The target is a bacterial DNA-binding transcriptional regulator with an XRE-family helix-turn-helix domain.

Target sequence: MINTNYEYYEDYEITRSDRWSIADRIRQSRESKNLTKTEMADLLDMTSDNYTRIESGRQLCTTTNLIKICRILGVSADYLLFAGTEDGFVAEVRMLFKGRDEKELKKGINILKAYFGTESERNE

Starting binder: MTKEDLEELRRAAEELAKIAVEFGISFETVHEILRPLVKEVLAGYEFEDEEEYEEELDDILWHGLIVYLFAAREERRRRARRRRQ

Every structure and binding outcome here is a computed prediction, with no experimental measurement behind it.

## F70I and R73W

In silico, the F70I/R73W mutant's affinity falls far below the starting design's. In the starting binder's third helix, Phe70 rests against the target's Tyr9 and Phe82, while Arg73 touches Phe82 and forms a salt bridge with Asp78. Tryptophan cannot supply that positive charge, a plausible cause. But the mutant has no reliable pose to inspect, and either swap could be responsible.

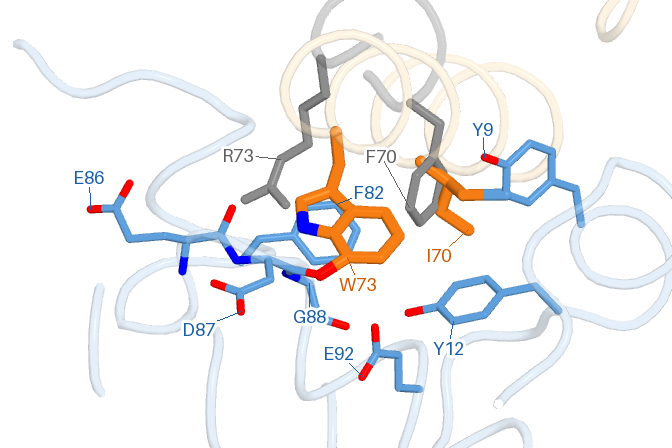
R73W and F70I near the target's Tyr9 and Phe82, with old side chains gray, new ones orange and target residues blue. Only one of the repeated predictions is pictured each time, with dashes for its possible hydrogen bonds; the discussion ignores those that don't recur across predictions.

## F27E, H31Y and H63Q

Together, F27E, H31Y and H63Q help predicted binding, making this the best design so far. In the binder's second helix, Phe27 lay against the target's Ile67. With the pose shifted, Glu27 instead meets Ser76 and Ala77 and hydrogen-bonds to the backbone of Ala77 and Asp78. Carboxylates suit the exposed backbone NH groups at the start of a helix like this one.

The binder's Tyr31 keeps histidine's hydrogen bond to the target's Thr63 and its contact with Ile67, adding packing on Thr63 and Thr64 and hydrogen bonds to Thr64. On the third helix, His63 only grazed the target, Gln63 makes no lasting contact, and Phe70 leaves the target's Tyr9. The new hydrogen bonds probably explain the gain, though no swap can claim it alone.

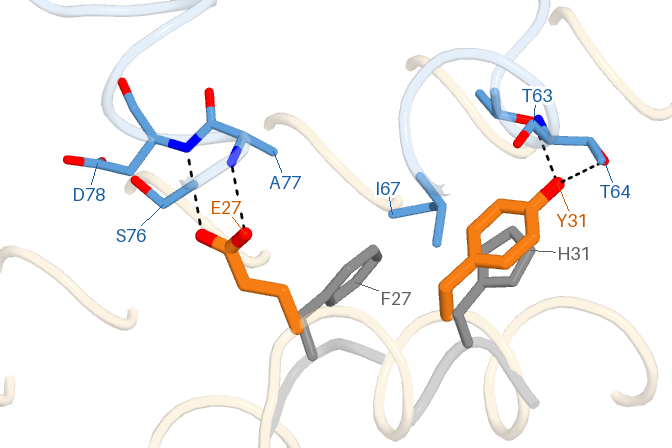
H31Y and F27E by the target's Thr63, Thr64, Ala77 and Asp78, with the old binder overlaid on the new pose.

## W62H, Q63I and L69W

After W62H, Q63I and L69W, the binder is expected to hold the target far more loosely than the best design so far. No dependable pose emerges. The binder's Trp62 had covered the target's Leu60, Cys61, Thr63, Leu66 and Leu81, and Leu69 had fitted against Ala77, Asp78 and Phe82. A smaller, polar histidine may underfill the first site, while tryptophan may crowd the second. Gln63 had no stable contact to lose.

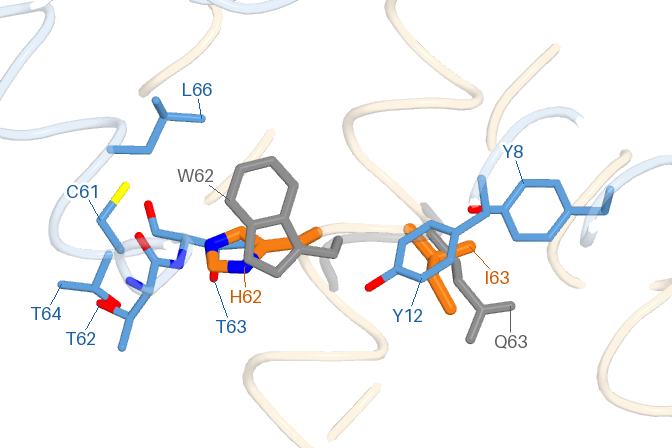
W62H and Q63I, overlaid on the earlier pose, near the target's Tyr12, Cys61 and Leu66.

## L37Y

Next is L37Y, which gives a predicted binder about as tight as the best design so far, and is not kept. Neither side chain at this second-helix position stays in touch with the target. The pose shifts, letting the binder's Asp59 hydrogen-bond to the target's Tyr12 and bringing Ile66 and Phe70 against Asp11, but these additions yield no clear benefit.

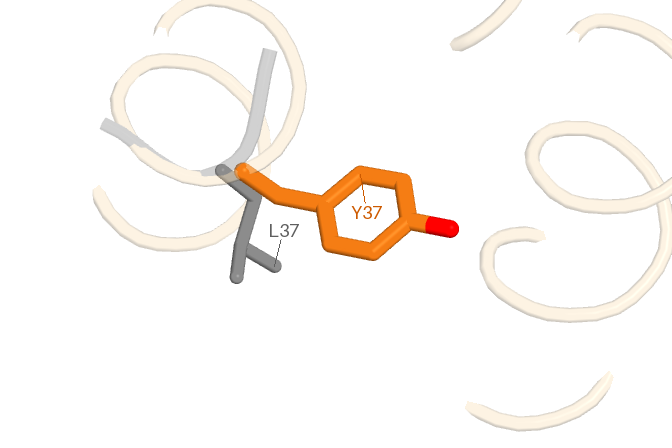
L37Y, with no target residue close enough to draw.

## L61F and R73E

The computed affinity of the L61F/R73E mutant drops sharply from the best design so far. The binder's Leu61 had sat against the target's Thr63, where a phenyl ring may be too bulky. R73E puts a negative charge where arginine paired with the target's Asp78, so repulsion is plausible. Without a trustworthy pose, both ideas remain inferences.

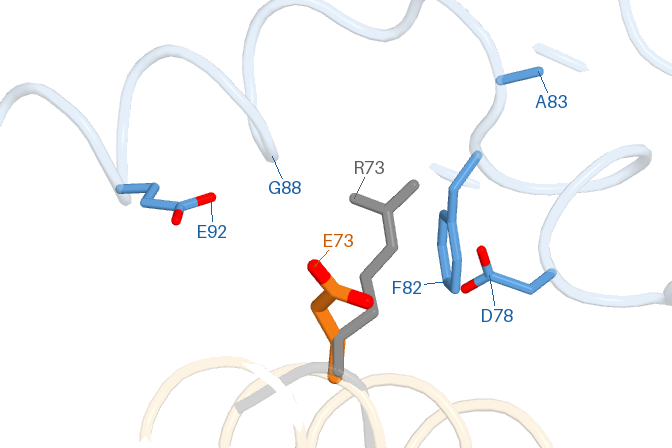
R73E, overlaid on the earlier pose, near the target's Asp78 and Phe82.

## F70L

On its own, F70L helps modelled binding and joins the best design so far. The binder's Phe70 had been only brushing the target's Phe82, whereas Leu70 settles against it as the pose adjusts. Leucine's smaller, flexible side chain seems to fit this hydrophobic spot better. Isoleucine fared badly here earlier, but it branches closer to the backbone and came paired with R73W.

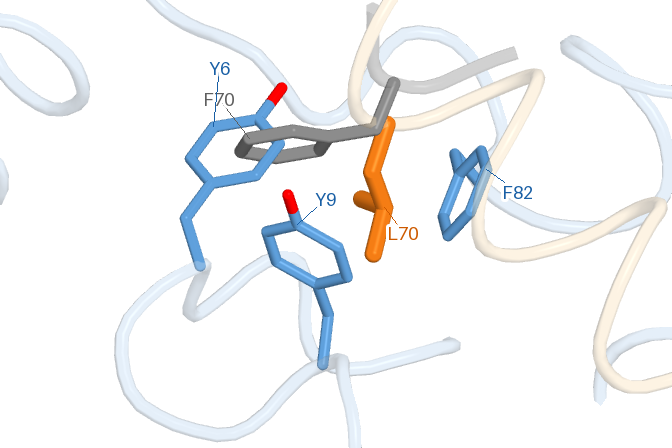
F70L near the target's Tyr6, Tyr9 and Phe82.

## K39R and D59A

With K39R and D59A, the binder is predicted to grip more tightly than the best design so far, and both swaps stay. Neither position, on the second and third helices respectively, contacts the target consistently before or after. The pose does move, and the binder's Gln63 gains a hydrogen bond to the backbone of the target's Tyr12. Alanine favors helices, so it might steady the third one, but any such effect is indirect and unproven.

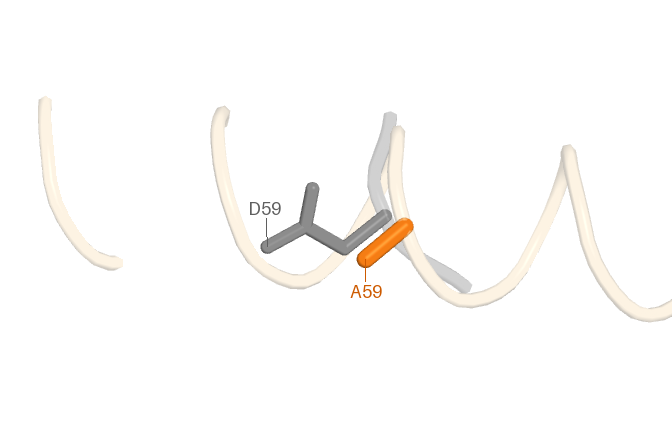
D59A, with no target residue within drawing range.

## Y31H and Q63H

Y31H and Q63H restore two original histidines, giving a far looser predicted binder than the best design so far. The binder's His31 still touches the target's Thr63, Thr64 and Ile67 and hydrogen-bonds to Thr63, but tyrosine's bonds to Thr64 are gone. The binder's His63 likewise stays against the target's Tyr12 without glutamine's backbone bond. Packing survives in the shifted pose, suggesting that the lost hydrogen bonds matter.

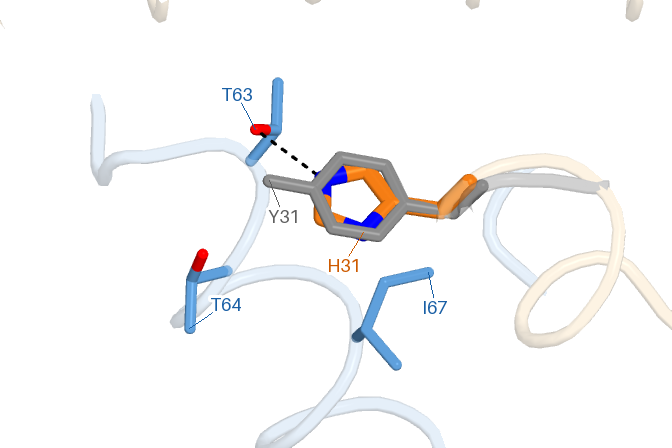
Y31H by the target's Thr63, Thr64 and Ile67, with the old binder overlaid on the new pose.

## V67Y and R73Y

In silico, V67Y with R73Y lowers affinity steeply relative to the best design so far, and the binder finds no convincing pose. Its Val67 had lain against the target's Tyr12, where a large ring may not fit. Its Arg73 had paired with the target's Asp78 and hydrogen-bonded to Thr85. Tyrosine can hydrogen-bond too, but lacks the charge for a salt bridge.

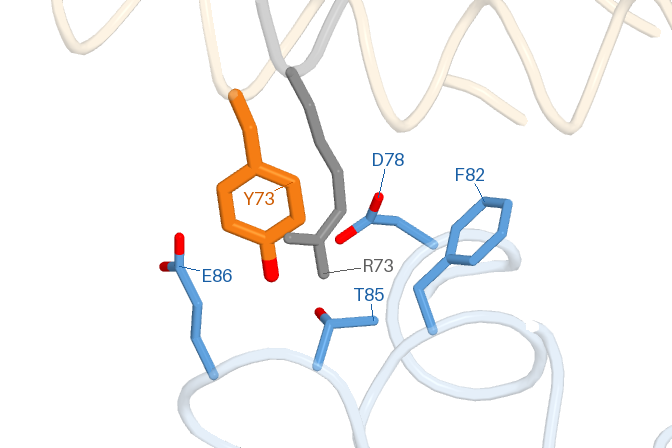
R73Y, overlaid on the earlier pose, near the target's Asp78, Phe82 and Thr85.

## E27R and L65F

Combining E27R and L65F badly hurts predicted binding compared with the best design so far. Arginine donates hydrogen bonds, so it is unlikely to replace the binder's Glu27 as an acceptor for the target's backbone at Ala77 and Asp78. On the third helix, Leu65 only skimmed the target's Leu66, and phenylalanine adds bulk there. The pose is too uncertain to separate these effects.

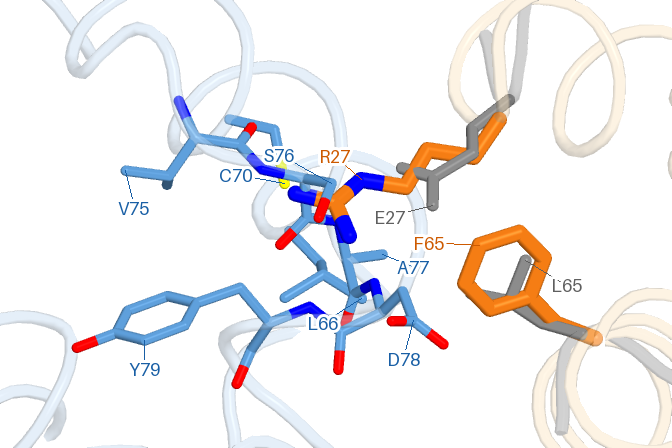
E27R and L65F, overlaid on the earlier pose, near the target's Leu66, Ala77 and Asp78.

## L65A and R73K

After L65A and R73K, the modelled hold on the target is much weaker than in the best design so far, with no reliable pose. Lysine keeps the positive charge, but may not match arginine's reach and hydrogen bonding toward the target's Asp78 and Thr85. Alternatively, Leu65 may support the binder's own fold despite its marginal target contact.

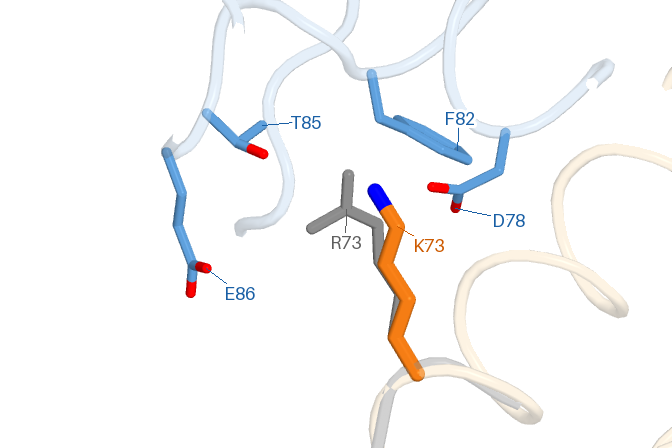
R73K, overlaid on the earlier pose, near the target's Asp78 and Thr85.

## E27F and Y31H

E27F and Y31H, both returns to starting residues, make a looser predicted binder than the best design so far. The binder's Phe27 lies against the target's Leu66, Ile67 and Ala77 but forfeits glutamate's backbone bonds. His31 keeps Thr63 and Ile67 while losing Thr64. The shifted pose also brings the binder's Leu65 onto the target's Thr63, yet the extra hydrophobic contact apparently cannot repay the lost hydrogen bonds.

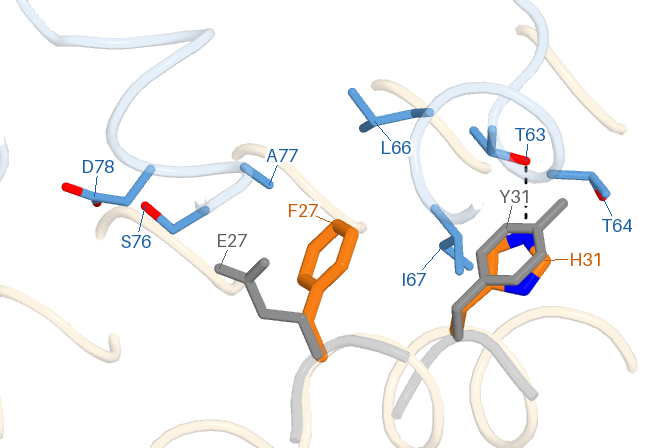
Y31H and E27F near the target's Thr63, Thr64, Ile67 and Ala77.

## E27I, Q63R and L70Y

For the E27I/Q63R/L70Y mutant, computed affinity declines greatly from the best design so far. The binder's Ile27 touches the target's Ile67 in place of glutamate's backbone bonds, and Arg63 only grazes Glu10 and Tyr12, losing glutamine's bond. Tyr70 keeps Phe82 and adds Tyr12. However, as the pose shifts, the binder's Tyr31 loses its packing and backbone bond at Thr64, and Leu69 leaves Asp78. These scattered losses probably outweigh the added ring contact.

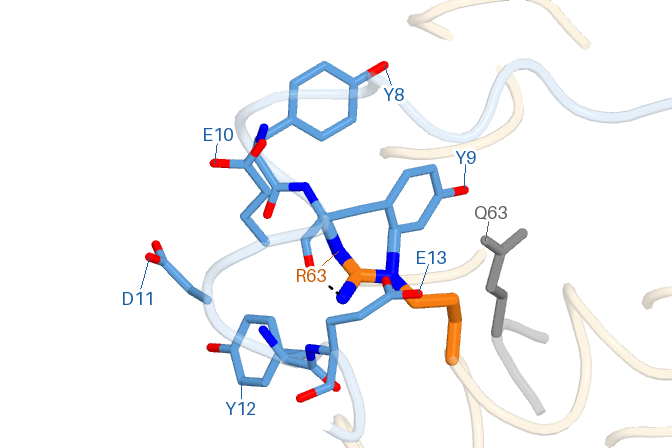
Q63R near the target's Glu10, Asp11 and Tyr12.

## E27F, L37Y and Y68F

As a set, E27F, L37Y and Y68F hurt predicted binding severely, so the best design so far stands. The binder's Phe27 again trades backbone bonds for packing, here on the target's Ile67 and Ala77. Tyr31 stops pressing on Thr64, while Leu65 picks up Thr63. Binder positions 37 and 68 have no lasting target contact either way, making E27F the leading suspect, though it is not isolated.

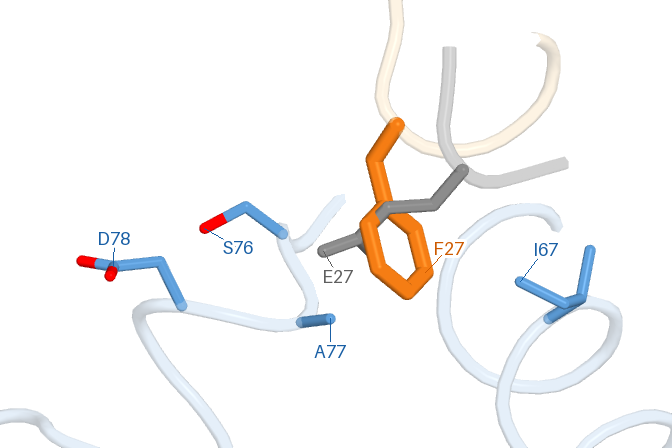
E27F near the target's Ile67, Ser76, Ala77 and Asp78.

## L6M and L37Y

With L6M and L37Y, the binder is expected to hold on more tightly than the best design so far, and both swaps are kept. Position 6, in the first helix, and position 37 make no sustained target contact before or after, so the contacts do not explain the gain. L37Y alone was neutral in an earlier background, which is not enough to credit L6M.

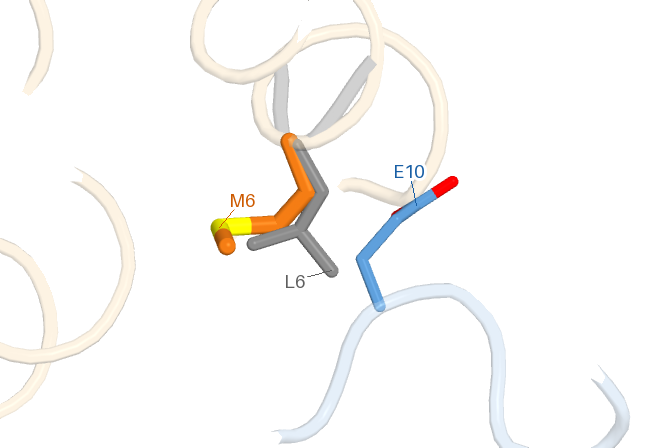
L6M near the target's Glu10, with the old binder overlaid on the new pose.

## L61I and L69K

The pairing of L61I and L69K gives a much looser predicted binder than the best design so far, without a credible pose. Isoleucine changes the shape that the binder's Leu61 presented to the target's Thr63. Lysine might seem a good partner for the target's Asp78, but Leu69 also contacted Ala77 and Phe82, and burying a charge against those nonpolar residues could be costly.

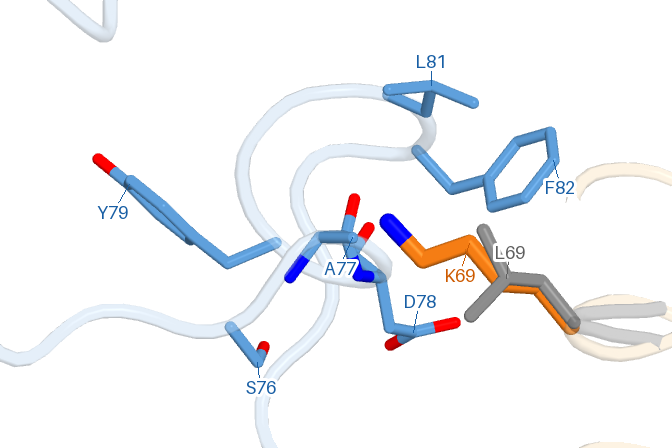
L69K, overlaid on the earlier pose, near the target's Ala77, Asp78 and Phe82.

## What this target wants

The best design overall carries L6M, F27E, H31Y, L37Y, K39R, D59A, H63Q and F70L. It has a confidently modelled interface and far better predicted binding than the start.

Final binder: MTKEDMEELRRAAEELAKIAVEFGISEETVYEILRPYVREVLAGYEFEDEEEYEEELDAILWQGLIVYLLAAREERRRRARRRRQ

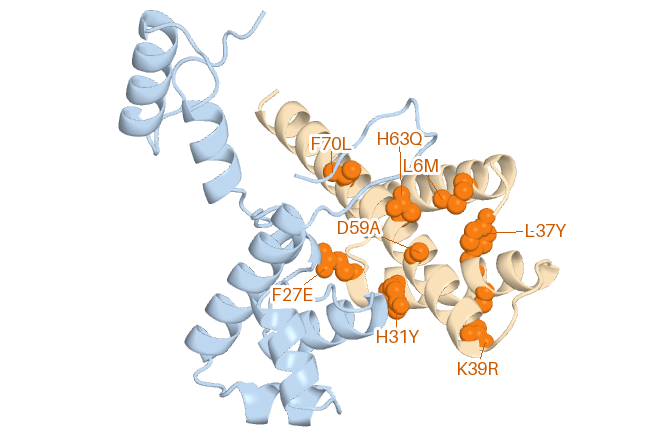
The final complex, with the target pale blue, the binder pale orange and side chains that differ from the start as orange spheres.

The predictions favor a hydrophobic center on the binder's third helix. Trp62 spans the target's Ile14, Leu60, Leu66 and Leu81, Leu61 meets Thr63, and Leu69 and Leu70 cover Phe82. The binder's Ile66 and Val67 rest on the target's Tyr12.

Around that center, they favor well-placed polar groups: glutamate at binder position 27 for the target's Ala77 and Asp78 backbone, tyrosine at 31 for Thr63 and Thr64, glutamine at 63 for the Tyr12 backbone, and arginine at 73 for Asp78. The binder's Asp58, Glu28, Arg76 and Arg10 add polar links to the target's Thr63, Arg71, Asp78 and Tyr12 respectively, though none was varied.

The predictions argue against trading these hydrogen bonds for hydrophobic packing, shrinking Trp62, putting bulk or charge at 69, or replacing Arg73, even with lysine. Each warning comes from mutants with several swaps, so it describes a pattern rather than a single residue's proven effect.